The binding site on this DUF669 domain-containing protein poses a mixed chemical problem. Aromatic and aliphatic side chains lie among lysines, arginines and acidic residues, spread across strands, loops and a little helix. A binder has to cover the greasy patches while accommodating the charges beside them.

The target sequence: MKNIDWNNVKEAEEFERLPAGGYICVITGVEDFPDKEYLKVEFDILEGDYQSYFTRLAASLNFWAGNFIRSYKPKAQPFFKGFLTAVKESNPGFVFNNDENNLLSKTVGLTIGDEEYIGQDGKTKKRYYVEATRSVDAIRKGEFKVPDFKPLKDPGNPMAGFNPLPDDELPF

The starting design, a 63-residue minibinder with three helices: QTPEERRRDIAHGLLKEARRYAEADGENREEQLRVLERFEDEFARDGNLSAETIEQLIDYFFN

Predicted structure:
């Protein structure tokens, strides 16, 4: 048997899935894309049975799955304001001042669900998505909709669920 | 994080944003959702979107 340094070998873990639901979260990172006018927001679960879930998941996956995008283009600004309101209601004294760094370490409620996609190996896989932002208080009161599971359209046939709109009818 | 993985996260987040706008659009909801579903189907099939396709998504839904 070869010499193996078992002290440096991480045990395999059966990583539990995060149930779809509402979660009290903390913002752990924010990146601004000013030429395209959106933020990438990174988060983790702050409390409850799944506290630090995305930190633990990142150790397994080598990337940070706890993220979502918020656009601040003019059409999107009403929804971006909804996000800021959720943060303000969750953090007394919060002031944004158009400085995305003011979001760091702030708490917010997030509704998180699952969806299917085709991985690079051709197999059906799941990823998490953020559907809505809520105040922490709304999450504690159960004032949210549990996000739907979003399966692939006919996972055995990638052409099934064909979009009825032909490519030549797309506006771009 | 590789450039490909970063683009995938961006594409995923922008598709969720675009769906919220399409669903909230009172007058053009069905057309907006039909166009969006083409992008969502490509993303689900390929696991990503090209940089060109992301720009088309942004131009159509957010401008």
């Amino acid at each position: 048997m070869k010499n193996i340094d078992w002290n440096n070998v991480k045990e395999a873990e059966e990583f539990e899935r995060l149930p779809a639901g509402g979660y009290i979260c903390v913002i752990t990172g924010v990146e601004d894309f000013p030429d395209k006018e959106y933020l990438k927001v990174e988060f983790d679960i702050l409390e409850g049975d799944y506290q630090s879930y995305f930190t633990r998941l990142a150790a397994s996956l080598n990337f940070w799955a706890g993220n979502f995008i918020r656009s601040y283009k003019p059409k999107a600004q009403p929804f971006f304001k909804g996000f800021l309101t959720a943060v303000k209601e969750s953090n007394p004294g919060f002031v944004f001042n158009n400085d995305e760094n003011n979001l760091l370490s702030k708490t917010v409620g997030l509704t998180i669900g699952d969806e299917e996609y085709i991985g690079q190996d051709g197999k059906t896989k799941k990823r998490y998505y953020v559907e809505a932002t809520r105040s922490v208080d709304a999450i504690r009161k159960g004032e949210f909709k549990v996000p739907d599971f979003k399966p692939l359209k006919d996972p055995g046939n990638p052409m099934a669920g064909f979009n009825p709109l032909p490519d030549d009818e797309l506006p771009f | 994080q590789t450039p490909e993985e970063r683009r995938r996260d961006i594409a995923h987040g922008l598709l969720k944003e675009a769906r919220r706008y399409a669903e909230a659009d009172g007058e053009n909801r069905e057309e907006q959702l039909r166009v969006l579903e083409r992008f969502e189907d490509e993303f689900a099939r390929d696991g990503n979107l090209s940089a060109e396709t992301i720009e088309q998504l942004i131009d159509y839904f957010f401008n």

Every structure and binding outcome here was computed rather than measured. Each trial made one edit to the template, meaning the best design so far, and was judged against it.

## Trial 1: G13N

Gly13, in the binder's first helix, only grazed the target's Ile69. Set against the template, the G13N variant was predicted to bind far more weakly and was dropped. It had no reliable modelled pose, so a lack of room for asparagine is only an inference.

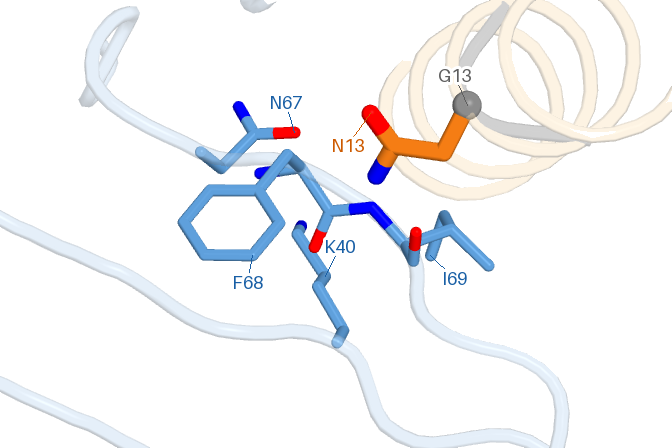
G13N laid onto the template's pose, with the old residue in gray, the new one in orange and target residues Lys40, Asn67, Phe68 and Ile69 in blue. Only one of the repeated predictions is pictured each time, with dashes for its possible hydrogen bonds; the text follows the consensus of the predictions, so the two can differ.

## Trial 2: G13F

G13F put an aromatic ring on the same binder position, beside the target's Ile69. When binding was computed, the edit hurt it badly, and glycine stayed. Again no trustworthy pose emerged. A greasy side chain had fared as poorly as a polar one, which suggests a problem of size.

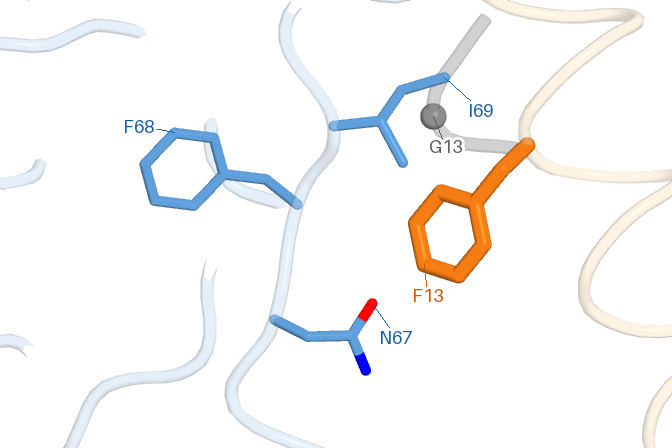
G13F with target residues Asn67, Phe68 and Ile69.

## Trial 3: A44I

The binder's Ala44, in helix 2, shared a backbone hydrogen bond with the target's Ile118. The predicted outcome of A44I was no real change in binding, so the template stood.

Isoleucine merely brushed the target's Ile118 and Leu152. Meanwhile, binder Arg45 settled against target Phe162 and binder Phe43 left target Arg127, changes that may have offset each other.

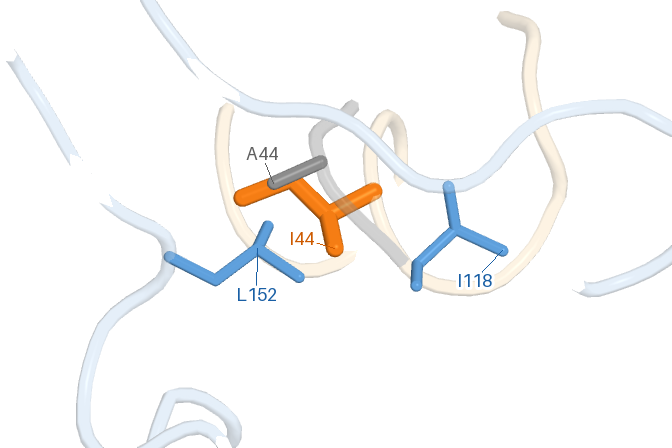
A44I with target residues Ile118 and Leu152.

## Trial 4: E55D

Glu55, in the binder's third helix, formed a salt bridge with the target's Lys36. With E55D in place, the binder outperformed the template in predicted binding, and the edit was carried forward.

Aspartate kept the bridge with a side chain one carbon shorter. Binder Phe62 gained a backbone hydrogen bond with target Lys75, while binder Ala24 and Arg38 lost their packing against target Phe79 and Leu170, respectively. The shorter link may have seated helix 3 more favorably.

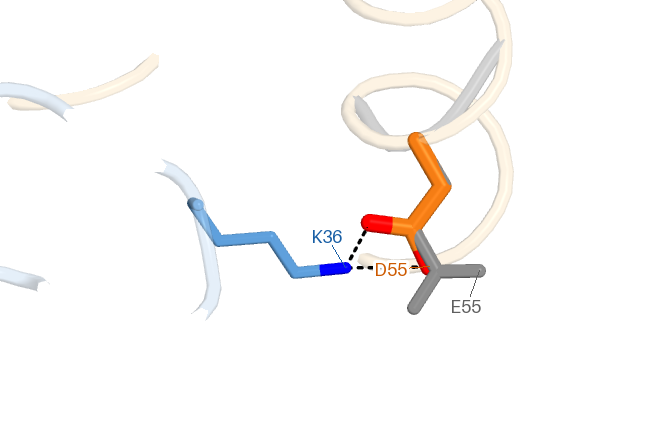
E55D with the target's Lys36.

## Trial 5: L14E

The binder's Leu14, in helix 1, rested against the target's Tyr38 and Ile69. Compared with the template, the L14E variant was expected to bind much more weakly, and it was discarded. It could not be placed on the target with confidence. The likely cost was stripping water from a carboxylate to press it onto a hydrophobic patch.

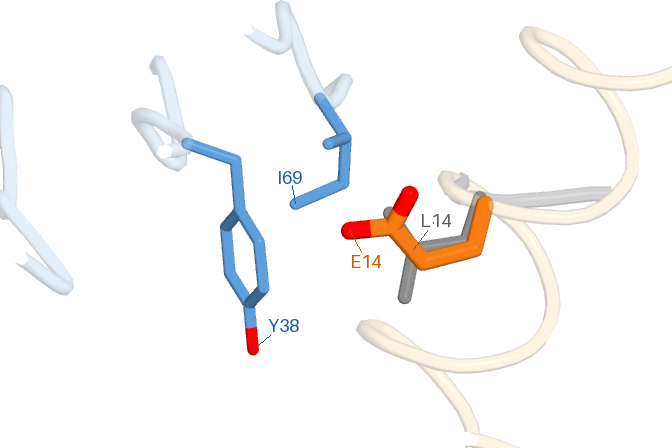
L14E laid onto the template's pose, with target residues Tyr38 and Ile69.

## Trial 6: G13V

G13V placed a compact, branched side chain where the binder's glycine lightly touched target Ile69. Binding was modelled for the edit, which hurt it severely, so the template was unchanged. Like asparagine and phenylalanine, valine gave no dependable pose. Helix 1 probably lies too close to the target's strand here to admit any of them.

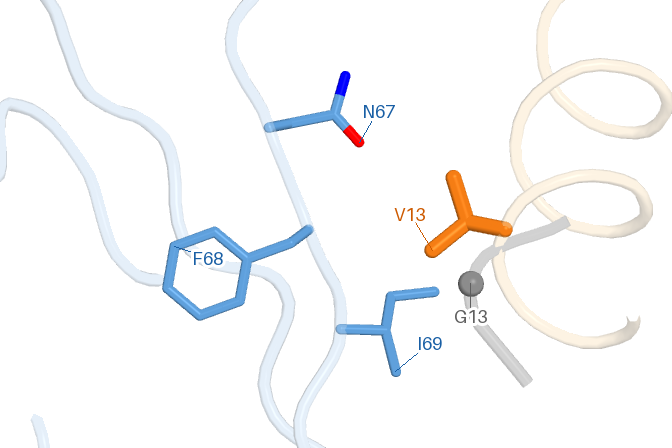
G13V with target residues Asn67, Phe68 and Ile69.

## Trial 7: R19E

Arg19, in the binder's first helix, made only glancing contact with the target's Lys150. The outcome of R19E was a predicted gain in binding, and this variant became the template.

Glutamate formed a salt bridge with that lysine, and replacing a like charge with an opposite one plausibly explains the gain. Other contacts moved too: binder Asp9 gained a hydrogen bond to target Asn67 and binder Tyr21 reached target Lys75, while binder Ala44 lost its backbone bond to target Ile118.

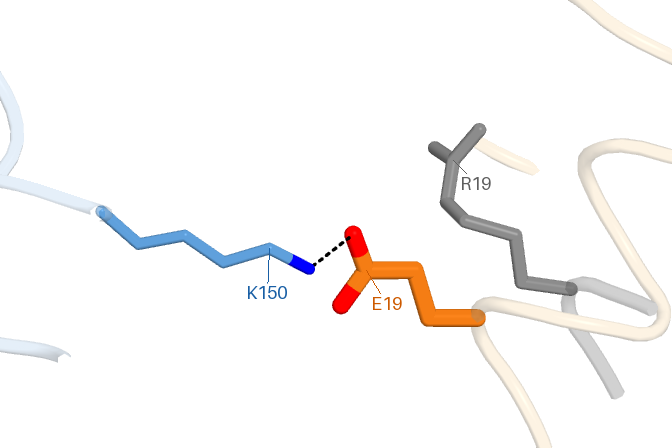
R19E with the target's Lys150.

## Trial 8: R6E

Early in helix 1, the binder's Arg6 formed a salt bridge with target Glu31, lay against target Phe33 and sat near the positive charge of target Lys40. Carrying R6E, the binder matched the template in predicted binding, and the edit was not kept.

Glutamate now faced a like charge in target Glu31, and the salt bridge from binder Glu17 to target Arg70 disappeared. Relief from the repulsion with target Lys40 may have compensated.

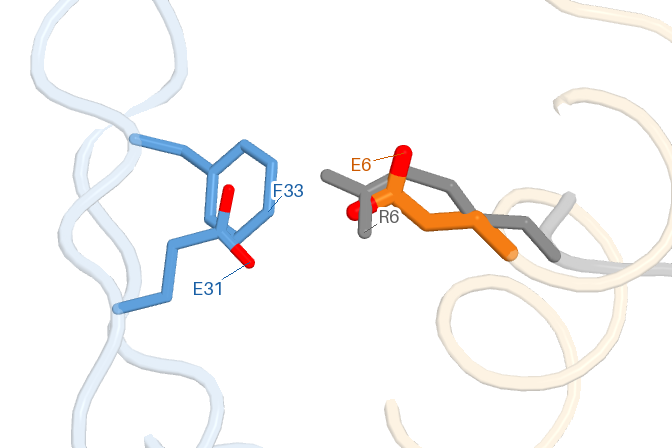
R6E with target residues Glu31 and Phe33.

## Trial 9: R6M

R6M gave the same binder position an uncharged side chain in place of the arginine beside target Glu31, Phe33 and Lys40. This variant was predicted to bind more weakly than the template and was set aside.

Methionine found no lasting partner, although binder Glu37 gained contact with target Lys153. The missing salt bridge cannot be the whole explanation, since glutamate lacked it too. The position may prefer a charged residue, but the contacts do not settle this.

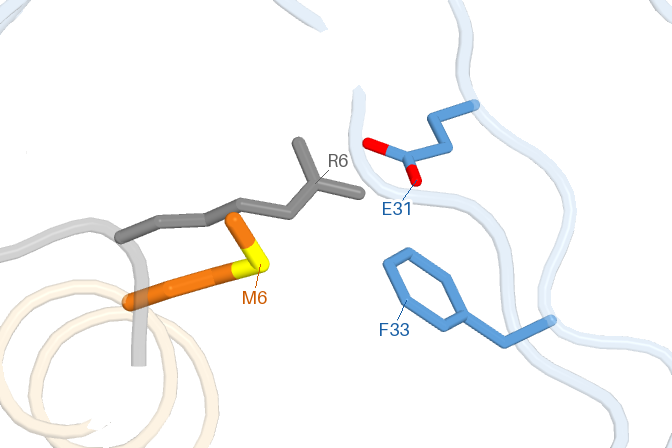
R6M with target residues Glu31 and Phe33.

## Trial 10: R20Q

The binder's Arg20, in helix 1, leaned on target Phe79 and hydrogen-bonded to the backbone of target Glu131, close to the like charge of target Arg70. R20Q neither helped nor hurt computed binding, so arginine remained.

Glutamine kept the backbone bond but gave up both the packing and the repulsion, perhaps an even trade. Elsewhere, the salt bridge between binder Glu17 and target Arg70 was among the contacts lost.

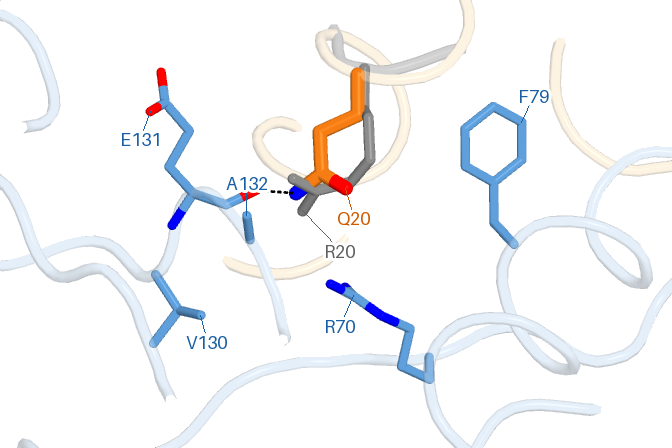
R20Q with target residues Arg70, Phe79 and Glu131.

## Trial 11: F39E

Phe39, in the binder's second helix, lay against Phe172 at the end of the target chain. The predicted result of F39E was a large loss of binding, and the edit was rejected.

Glutamate held no stable contact with the target, and the binder shifted position. A charged group is probably a poor substitute for a nonpolar surface beside that aromatic ring.

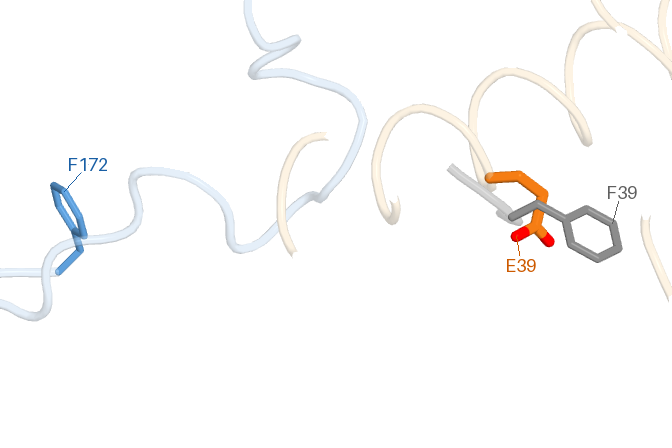
F39E with the target's Phe172.

## Trial 12: R38K

The binder's Arg38, also in helix 2, formed a salt bridge with target Asp167 and touched target Leu170 and Phe172. With R38K in place, the binder was predicted to equal the template, which was retained.

Lysine kept only the contact with target Leu170. The bridge apparently contributed little, as is common for ion pairs exposed to water.

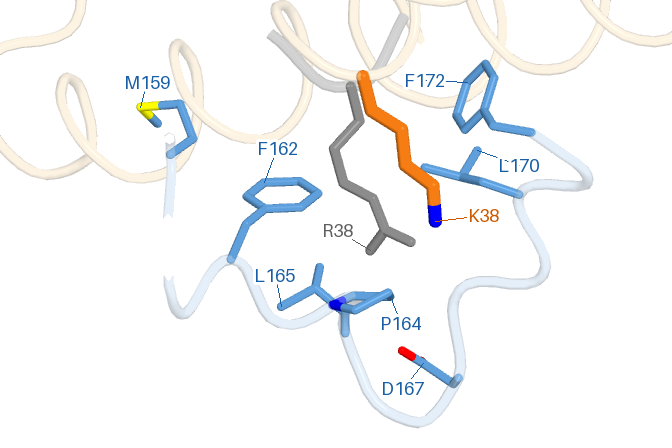
R38K with target residues including Asp167, Leu170 and Phe172.

## Trial 13: Y21V

The binder's Tyr21, in helix 1, sat against the target's Lys75 and Phe79. Relative to the template, the Y21V variant was predicted to bind far more tightly, and it became the new template.

Valine kept both partners and added target Ala76, which binder Glu17 now reached as well. Binder His12 and Asn63 lost some packing. The smaller side chain may have let helix 1 nestle closer to this helical part of the target.

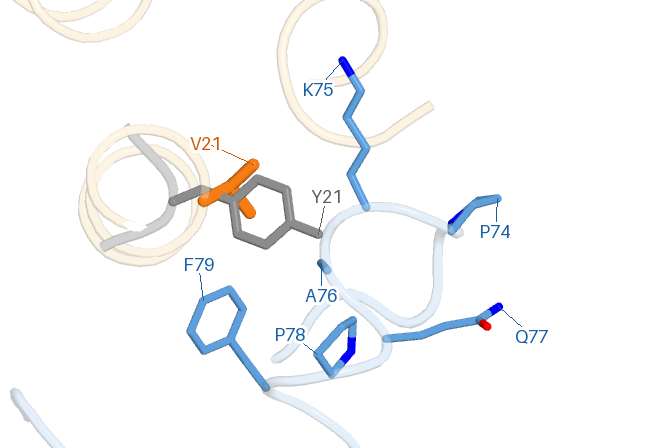
Y21V with the target stretch from Pro74 to Phe79.

## Trial 14: R20Y

R20Y introduced a ring where the binder's arginine met target Phe79 and the Glu131 backbone, near target Arg70. When binding was modelled, the edit hurt it, and the template stayed as it was.

Tyrosine packed against target Phe79 and Glu131 and hydrogen-bonded to the backbone of target Val130 and Glu131. Those contacts look favorable and do not explain the loss. Binder Glu17 did part from target Ala76, so the rigid ring may have disturbed the fit nearby.

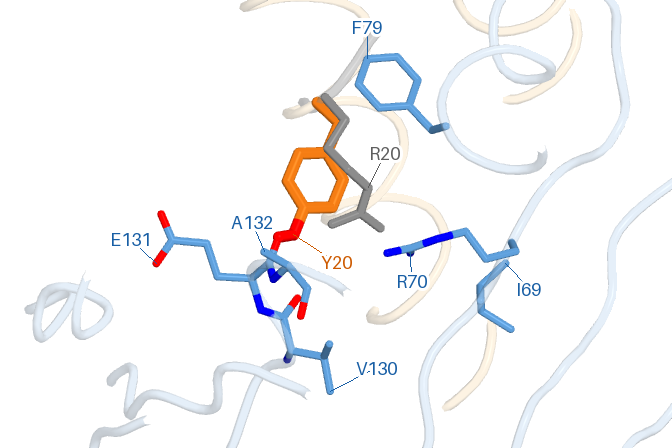
R20Y with target residues including Arg70, Phe79, Val130 and Glu131.

## Trial 15: N63I

Asn63, at the binder's C-terminal tip, hydrogen-bonded to the target's Lys73. The computed outcome of N63I was essentially unchanged binding, and the edit was left behind.

Isoleucine only skimmed target Lys73 and Lys75, while binder Arg38 and Phe39 lost their packing against the target's tail. A hydrogen bond at a mobile chain end was probably worth little.

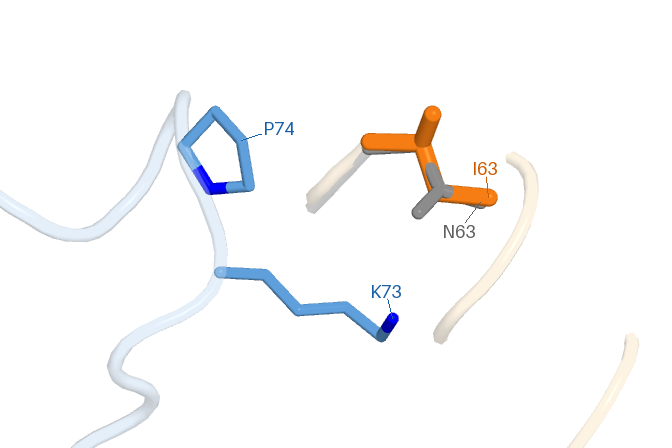
N63I with target residues Lys73 and Pro74.

## Trial 16: R34E

The binder's Arg34, in helix 2, had no persistent target contact in this template. With R34E, the binder came out level with the template in predicted binding, so arginine stayed. Glutamate found no regular partner either, which likely explains why reversing the charge mattered so little.

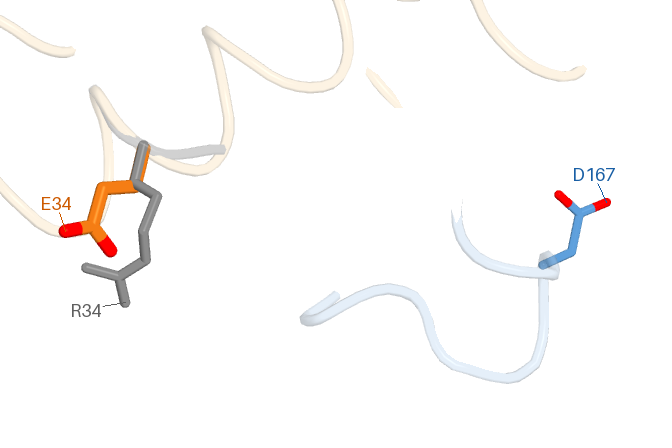
R34E with the target's Asp167.

## Trial 17: Q56N

Gln56, in the binder's third helix, rested on the target's Phe172. The Q56N variant and the template were predicted to bind about equally, and the template was kept. Asparagine still reached the ring, suggesting that either amide was long enough.

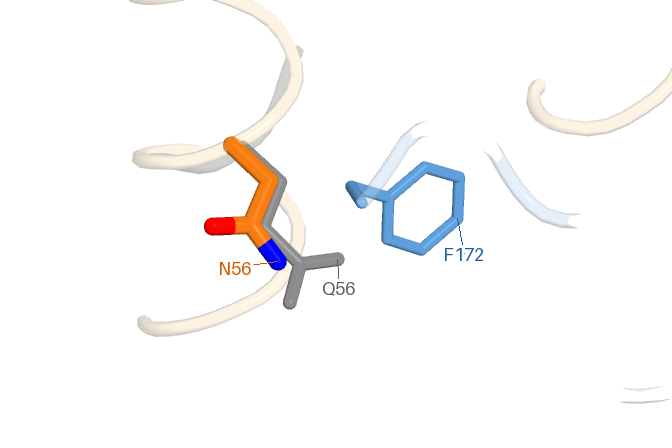
Q56N with the target's Phe172.

## Trial 18: F39M

F39M exchanged the binder ring that lay against target Phe172 for a flexible, nonpolar chain. The edit neither helped nor hurt predicted binding and was not adopted.

Methionine preserved the contact, and binder Tyr60 joined it on the same ring. Taken with F39E, this suggests that the position needs hydrophobic character but not necessarily an aromatic side chain.

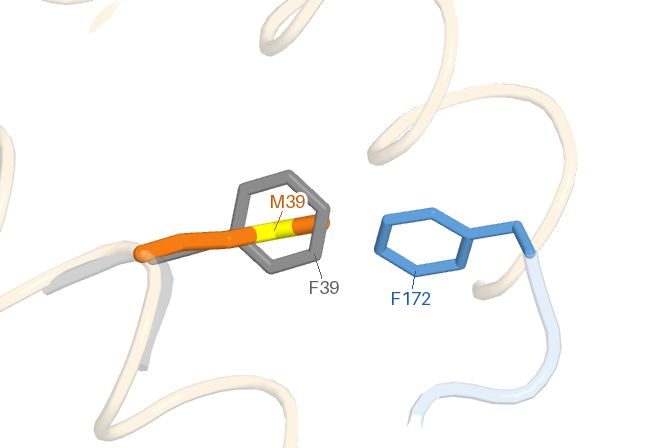
F39M with the target's Phe172.

## The resulting design

The best design overall combined E55D, R19E and Y21V. It ranked far above the start in predicted binding, and its interface was modelled with confidence.

Its sequence: QTPEERRRDIAHGLLKEAERVAEADGENREEQLRVLERFEDEFARDGNLSAETIDQLIDYFFN

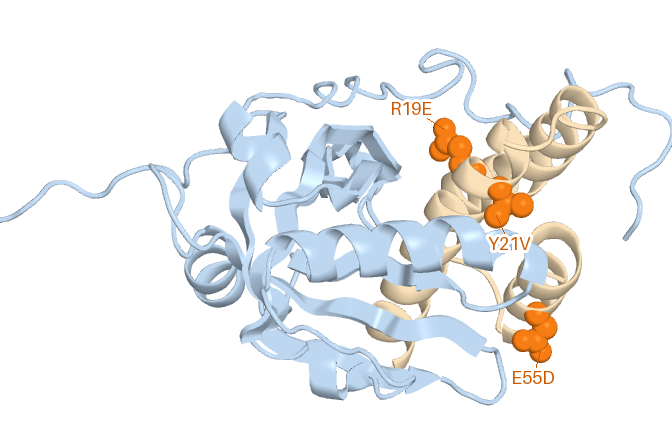
The final complex, with the target in pale blue, the binder in pale orange and the side chains changed by R19E, Y21V and E55D as orange spheres.

## What this target wants

The predictions favor a close fit along binder helix 1: glycine at position 13, leucine at 14 against target Tyr38 and Ile69, and a compact valine at 21 against target Lys75, Ala76 and Phe79. On helix 2, they favor a nonpolar residue at 39, facing target Phe172. Binder Ile10, His12, Lys16 and Glu17 also lined the interface, but were never varied.

Around these contacts, the predictions favor acids facing the target's loop lysines, with binder Glu19 meeting target Lys150 and binder Asp55 meeting target Lys36. Binder position 6 did better with either charge than with methionine, and position 20 accepted flexible, polar glutamine but suffered with tyrosine. Binder positions 34, 38, 44, 56 and 63 each tolerated the one alternative tried. The changes to avoid most, by prediction, are added bulk at position 13 and a negative charge at 14 or 39.